The starting design is an antibody Fv that sits against a Streptococcus sobrinus protein, the signal transduction response regulator propionate catabolism activator N-terminal domain-containing protein, possibly just one domain of it. Nothing here is measured in a lab: both the structures and the effect of each edit are computed.

Target sequence: MMPTVKVLGIAPYRELQQSMSEVSKQFPDIEIDTCLANLDSAKEIVKSVSPHQYDAILSRGGTADLIKDMINIPVIDVSISL

Starting design: VH: EVQLVESGGVLVKPGGSLKLSCAASGFRFRFYDMSWVRQTPEKRLEWVATISRDGSETYYTDDVKGRFTVSRDNARNNLFLQMSHLRSEDTGIYYCSRLIFPDVFDFWGRGTTLTVSS VL: DIQMTQSPTSLSVSVGETVTITCRISENIENILAWYQQKEGKSPQLLVYAASFLNDGVPSRFSGSGSGTQYSLKINSLQSEDFGNYYCQHYYDYPYTFGGGTKVEIK

A model of the two together, with the target as the first chain:
Amino acid sequence: MMPTVKVLGIAPYRELQQSMSEVSKQFPDIEIDTCLANLDSAKEIVKSVSPHQYDAILSRGGTADLIKDMINIPVIDVSISL
Amino acid sequence: EVQLVESGGVLVKPGGSLKLSCAASGFRFRFYDMSWVRQTPEKRLEWVATISRDGSETYYTDDVKGRFTVSRDNARNNLFLQMSHLRSEDTGIYYCSRLIFPDVFDFWGRGTTLTVSS
Amino acid sequence: DIQMTQSPTSLSVSVGETVTITCRISENIENILAWYQQKEGKSPQLLVYAASFLNDGVPSRFSGSGSGTQYSLKINSLQSEDFGNYYCQHYYDYPYTFGGGTKVEIK
Repeated sequence: MMPTVKVLGIAPYRELQQSMSEVSKQFPDIEIDTCLANLDSAKEIVKSVSPHQYDAILSRGGTADLIKDMINIPVIDVSISL
Repeated sequence: EVQLVESGGVLVKPGGSLKLSCAASGFRFRFYDMSWVRQTPEKRLEWVATISRDGSETYYTDDVKGRFTVSRDNARNNLFLQMSHLRSEDTGIYYCSRLIFPDVFDFWGRGTTLTVSS
Repeated sequence: DIQMTQSPTSLSVSVGETVTITCRISENIENILAWYQQKEGKSPQLLVYAASFLNDGVPSRFSGSGSGTQYSLKINSLQSEDFGNYYCQHYYDYPYTFGGGTKVEIK
């Protein structure tokens, strides 16, 4: 049985939050919980992230850079260029 | 939509045993830690037990250690609470709840009522 | 165990008033605190997590604040659907514990 992959998505605005939720549907072994947070509030959220609960954090740009030094689990930066 | 439906609560005499069930639907159950939380007749809320999404880790409040066992069936989307050596202070409404980041109870079932009385 | 002291135990208020409920904690929980609402005859519902983050769908008249050992839930311009019981809860360490509850009722 394949292990489940649980991801926390930190989105600065609702459209990105919704996109993260839609990605979850494309992958049967991945689930993404999302929250709306900016740079400062993302730091508060990361304080309570447990390595047992989440395998990775999905974030964008400056927020990803900010939090990756605060935590021991992978932070994946989502490209915003189109 | 997320739904959690508890069942199995009845009147039981002290020292008795009972198994509660919770049927989950509307979300991918196997990805979520799950908990039991009870509410006393005085309206106090008490966390009872938590089980990890793969079932490998369980946690209990001290009052129930050795008497209660939480388990899950991810193939059938069910959460269970096996209770033994029931006491009058176990009386209450038992809620099954989904845990979401960061270990908050984001969805609660309707509850099932357990009464432990002579 | 981390002890949670919630005040007041009850409030009688009118629609349109502002309500503040306080939760005091026996140790620093670093904002790892949630607030729940329970309407009469219903299950609890999550309002606030991480001390100040509103759960999806919660009206903006609700706000959470505080740090360290003292936290508050504020309801601006209370509506008729806001009557019920309110609970704080920490999830800082096992065992998770709840405040004793605050009953908010119509004056």

Numbering runs sequentially along the heavy chain (HC) and light chain (LC). In CDR-H1, HC R28, R30, F31 and Y32 lie along the target from S24 to D33 and reach its T4 and K6. HC R53 forms a salt bridge with target D55. In CDR-H3, HC F101 rests on target L8, I45, V49 and Y54, while LC N31, I32 and F53 meet the target helix bearing S41, E44, I45 and S48.

Q: Does LC D56E strengthen predicted binding over the starting design?

A: No, predicted binding is about the same. In CDR-L2, the aspartate only grazes target R14 and Q17, whereas the longer glutamate forms a salt bridge with R14. An exposed ion pair may gain little over contact with water. The start remains the working design.

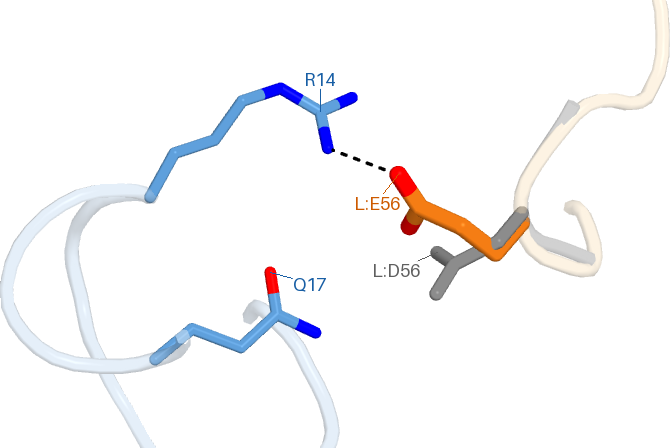
LC D56E beside target R14 and Q17, with the old side chain gray, the new one orange and the target's residues blue. Each close-up shows one of several predicted models, with close polar atoms joined by dashes; the description keeps to bonds found in a majority of the models.

Q: Would HC G55S hurt how the binder sticks to the target?

A: No, it likely has no real effect. Neither glycine nor serine at this CDR-H2 position keeps a contact with the target, and the edit is dropped.

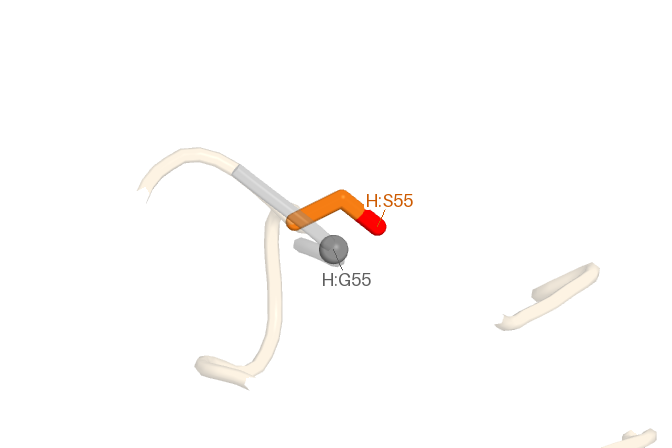
HC G55S, with no target residue near enough to draw.

Q: What does LC Y96P do to recognition of the target?

A: Predicted recognition is essentially unchanged. Trading an aromatic ring for proline is drastic chemistry, but this CDR-L3 position has no lasting target contact either way. The tyrosine stays.

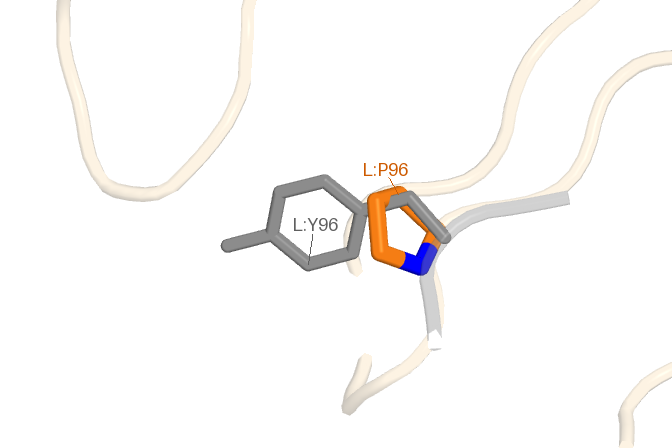
LC Y96P, with no target residue in range.

Q: Does HC R28L bring stronger binding?

A: No, predicted binding weakens greatly. The arginine hydrogen bonds to the backbone of target S24, F27, P28 and I30 and to the S24 side chain, and forms a salt bridge with target E31. Leucine's side chain has neither donors nor charge, and the variant cannot be placed reliably. This suggests that R28 is an anchor, and it stays.

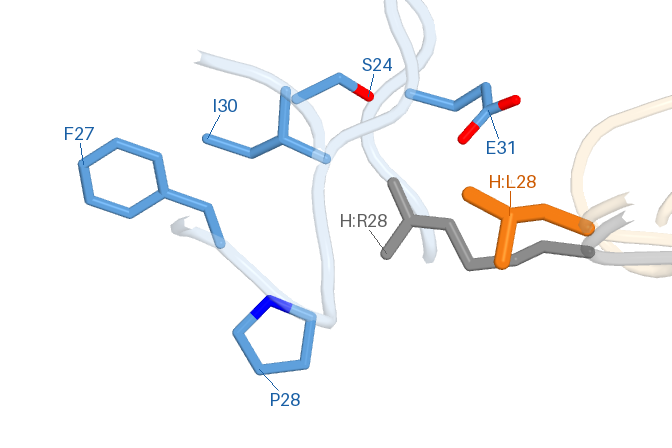
HC R28L overlaid on the earlier pose, near target S24, F27, P28, I30 and E31.

Q: Would HC R30L/LC N31K/LC F53H hurt binding?

A: Yes, it is predicted to hurt badly. HC R30 packs against target T4, hydrogen bonds to the P28 backbone and pairs with D29. LC N31 hydrogen bonds to target E44, and LC F53 covers target S41 and I45. Removing a charge, adding another and making a ring polar leaves no dependable pose. No single edit can be blamed, and none is kept.

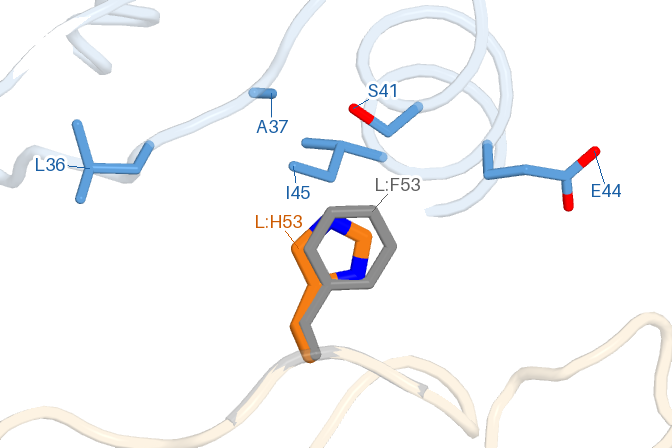
LC F53H overlaid on the earlier pose, near target S41, E44 and I45.

Q: How does HC D106S affect recognition?

A: Predicted recognition improves. Neither side chain at this CDR-H3 position holds a target contact, so direct contacts do not explain the gain. Elsewhere in the loop, HC F101 trades target V49 for C35, and HC P102 picks up V49. Losing the charge may let the loop settle differently. The working design now carries D106S.

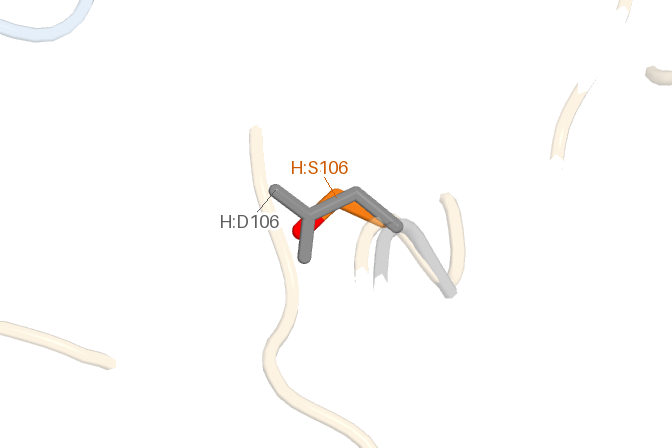
HC D106S, with no target residue close enough to show.

Q: Does HC F31L/LC I32T/LC Y49Q bind more strongly than the working design?

A: No, predicted binding is far weaker. HC F31 lies across target T4, K6, D29, I30 and E31, and its backbone hydrogen bonds to K6. LC I32 rests on target S48, and the framework residue LC Y49 on target I45. The replacements are smaller or more polar, and no trustworthy pose emerges. Lost packing is a plausible cause, though the edits cannot be separated. All are discarded.

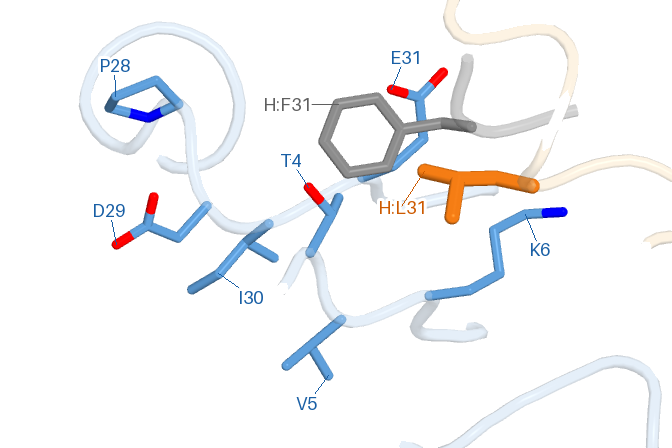
HC F31L among target T4, K6, D29, I30 and E31.

Q: Would HC D103P hurt binding?

A: No, little effect is expected. This CDR-H3 aspartate only brushes target Q53, and proline brushes S48 and Q53, while neighbouring HC P102 loses target V49. The charge seems dispensable, but the edit offers no advantage and is dropped.

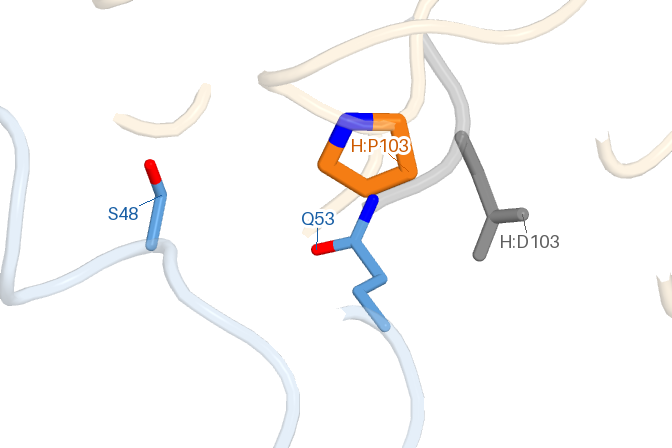
HC D103P near target S48 and Q53.

Q: What happens to recognition with HC F101L?

A: It looks much the same in the prediction. Leucine gives up the ring's contact with target C35 but keeps the packing on L8 and the backbone hydrogen bonds to Q53 and Y54. A hydrophobic side chain apparently suffices without being aromatic. The working design is unchanged.

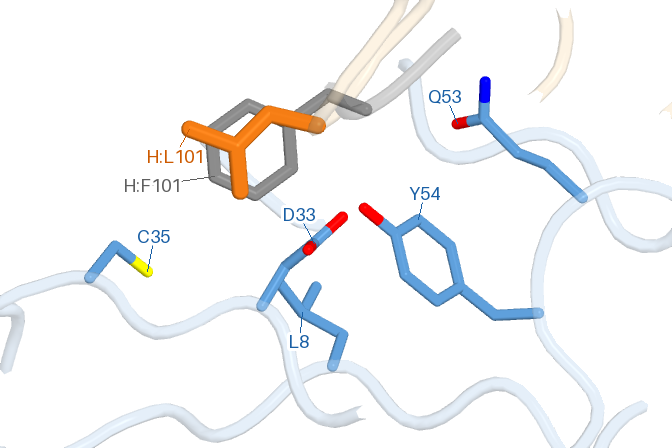
HC F101L beside target L8, C35, Q53 and Y54.

Q: Does HC P102V strengthen binding?

A: No, predicted binding matches the working design. Proline lies against target S48, V49 and S50, and valine against S48 alone. HC I100 and F101 gain backbone hydrogen bonds to target Q53 and S50 respectively, and HC Y32 reaches target K6, but LC Y49 loses target I45. The gains and losses may cancel, and the edit is not kept.

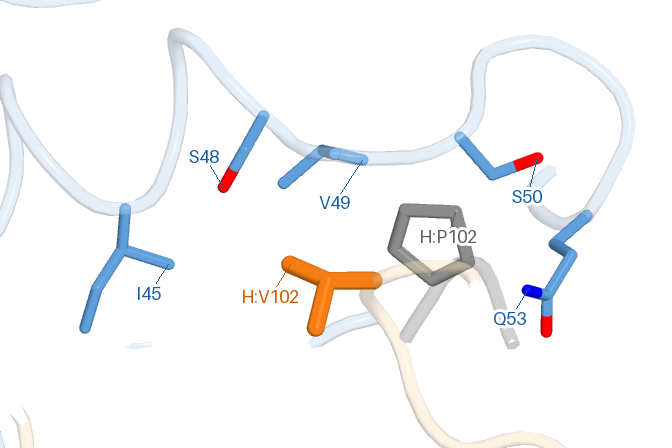
HC P102V beside target S48, V49 and S50.

Q: Would HC R28L hurt now that D106S is in place?

A: Yes, the predicted damage is again large. Without arginine's hydrogen bonds to the target's S24 to I30 stretch and its salt bridge to E31, the binder has no reliable placement. The change in CDR-H3 does not appear to compensate, so R28 stays.

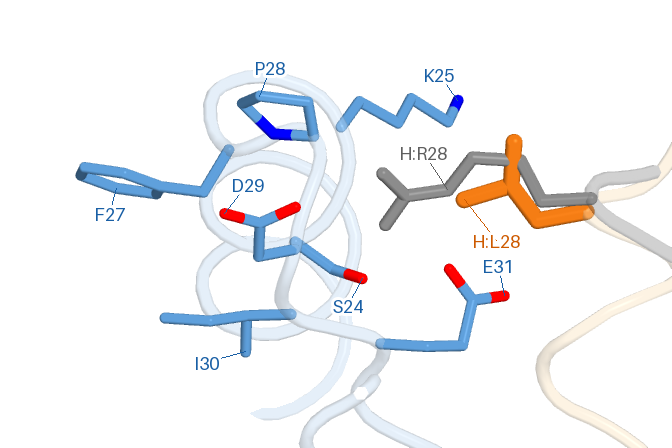
HC R28L laid onto the earlier pose, beside target S24, F27, P28, I30 and E31.

Q: How does LC F53W affect recognition?

A: Predicted recognition suffers. Phenylalanine covers target S41, E44 and I45. Tryptophan keeps S41 but moves onto L36 and A37, leaving E44 and I45, and HC P102 loses target V49. The larger ring may not fit against the helix, and it is rejected.

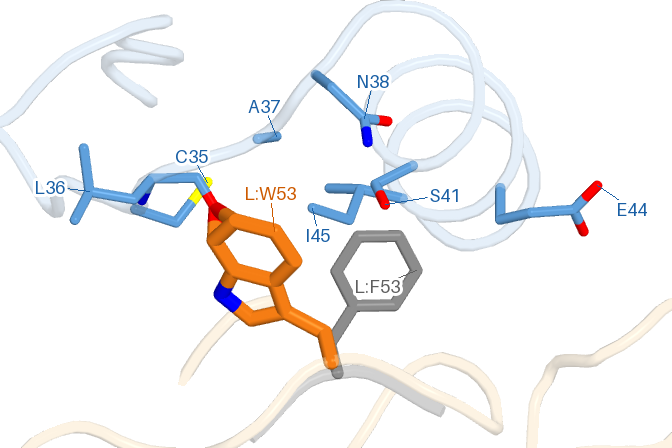
LC F53W among target L36, A37, S41, E44 and I45.

Q: Does LC F53E bring stronger binding?

A: No, predicted binding holds level. Glutamate also leaves target E44 and I45, but packs against S41 and hydrogen bonds to it. LC Y91 gains target S48, while HC P102 loses V49. The new contacts may offset the lost ones, and a ring seems unnecessary here. The edit is not adopted.

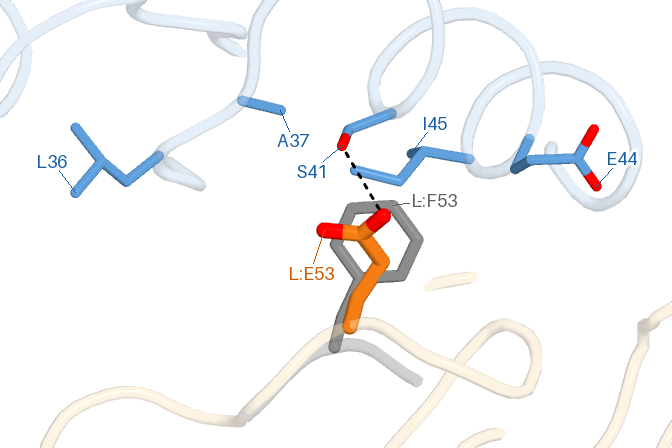
LC F53E near target S41, E44 and I45.

Q: Would HC F101L/HC P102S/LC F53V hurt binding?

A: No, it is predicted to help. HC L101 trades target C35 for I45, keeping L8 and the backbone bonds to Q53 and Y54. HC S102 gives up proline's packing on target S48, V49 and S50 for a backbone hydrogen bond to Q53. LC V53 retains target S41 and I45 but not E44. LC N31, I32 and Y49 gain packing on target E44, K47 and C35 respectively.

Smaller side chains may let both chains nestle against the helix. F101L alone changes little, and the other two are untested alone, so the credit goes to the set, which joins the working design.

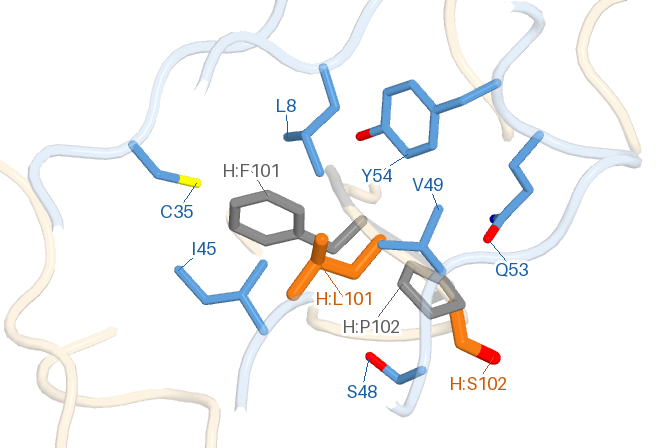
HC F101L/P102S near target L8, I45, S48, Q53 and Y54.

Q: What does HC I100F do to recognition?

A: Predicted recognition improves. Isoleucine by now only skims target D33 and Y54, whereas phenylalanine packs on L8 and D33, probably filling spare room over those strands. HC L101 exchanges its backbone bond to target Q53 for one to the S50 backbone, HC S102 hydrogen bonds to the S48 backbone, and LC Y49 loses target C35. The edit is carried forward.

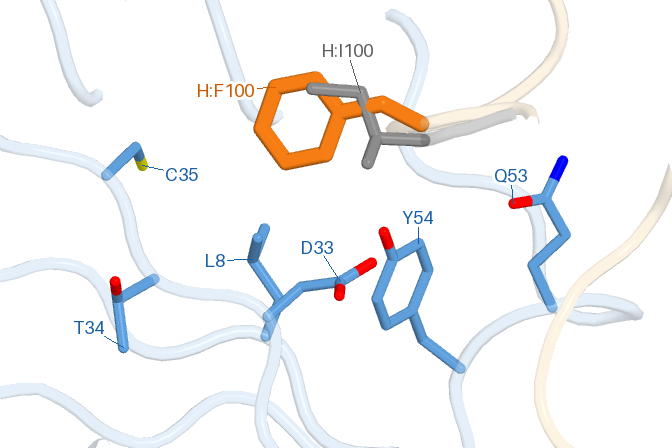
HC I100F beside target L8, D33 and Y54.

Q: Does HC R28K/HC L99V/LC E30D strengthen binding?

A: No, predicted binding is about equal. Lysine keeps the salt bridge to target E31 and the bonds to the S24, F27 and I30 backbone, losing those to P28 and the S24 side chain. HC 99 only grazes target Q53 either way, and LC D30 packs on target K47, which glutamate merely brushed. Nearby, HC F31 and R53 gain target K6, while HC R30 and R53 loosen their hold on target T4. Set beside leucine, lysine suggests that HC 28 needs a positively charged donor. These edits are not kept.

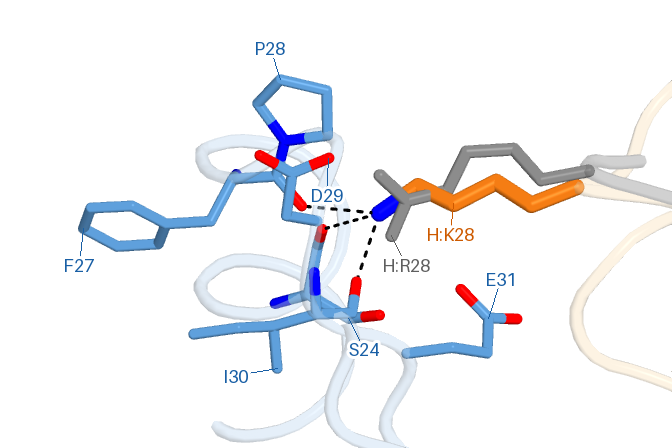
HC R28K beside target S24, F27, P28, I30 and E31.

Q: Would HC E57Y hurt binding?

A: No, it likely makes no real difference. In CDR-H2, glutamate hardly reaches target H52, while tyrosine packs against it. The contact may be too peripheral to matter, and the glutamate stays.

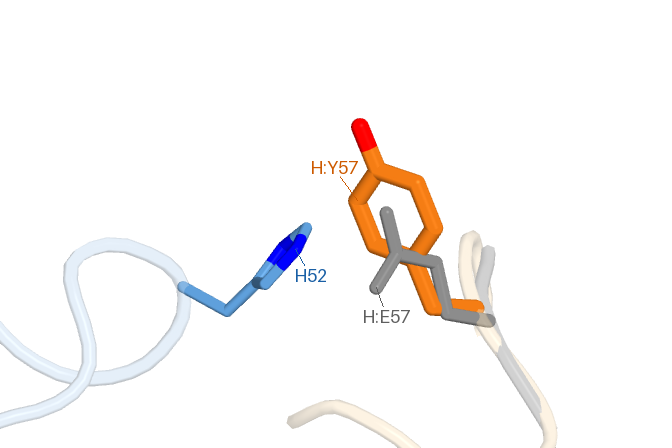
HC E57Y next to target H52.

Q: And how does HC T58I affect recognition?

A: Predicted recognition is essentially the same. Neither residue at this CDR-H2 position stays in touch with the target, so the added hydrophobic surface has no partner there. The edit is dropped.

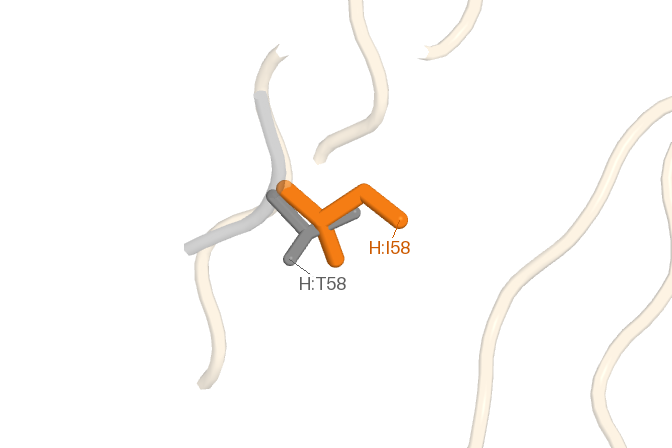
HC T58I, with no target residue nearby to draw.

The best design overall carries HC I100F/F101L/P102S/D106S and LC F53V. It is predicted to bind far better than the start, with a confidently modelled interface.

Final design: VH: EVQLVESGGVLVKPGGSLKLSCAASGFRFRFYDMSWVRQTPEKRLEWVATISRDGSETYYTDDVKGRFTVSRDNARNNLFLQMSHLRSEDTGIYYCSRLFLSDVFSFWGRGTTLTVSS VL: DIQMTQSPTSLSVSVGETVTITCRISENIENILAWYQQKEGKSPQLLVYAASVLNDGVPSRFSGSGSGTQYSLKINSLQSEDFGNYYCQHYYDYPYTFGGGTKVEIK

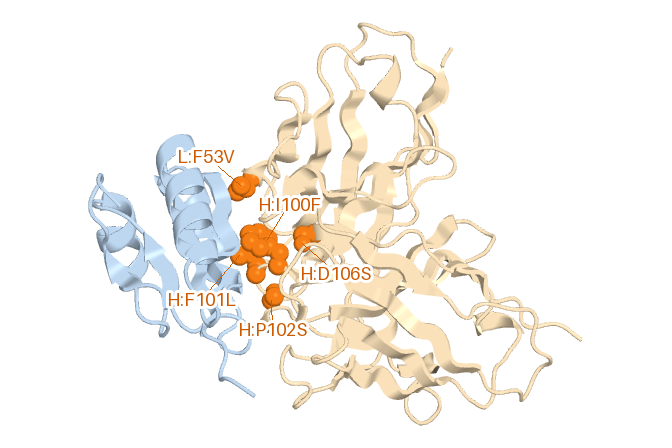
The whole final complex, with the target pale blue, the binder pale orange and the side chains that differ from the start as orange spheres.

So what does this target want? The predictions favor a positively charged hydrogen-bond donor at HC 28, facing the target's S24 to I30 backbone and E31. Around it they retain HC R30, the rings of HC F31 and Y32, and HC R53 paired with target D55, though none of these is tested alone.

In CDR-H3 they favor an aromatic ring at HC 100 over target L8 and D33, a hydrophobic side chain at HC 101 against L8 and I45, and serine over aspartate at HC 106. Along the target helix, a small hydrogen-bonding serine at HC 102 and a compact valine at LC 53 do well together with HC L101, supported by LC N31, I32 and Y49.

They argue against leucine at HC 28, a ring as bulky as tryptophan at LC 53, and replacing several CDR-H1 and LC contact residues at once. Extra contacts at the rim, as at LC 56 and HC 57, bring no predicted gain.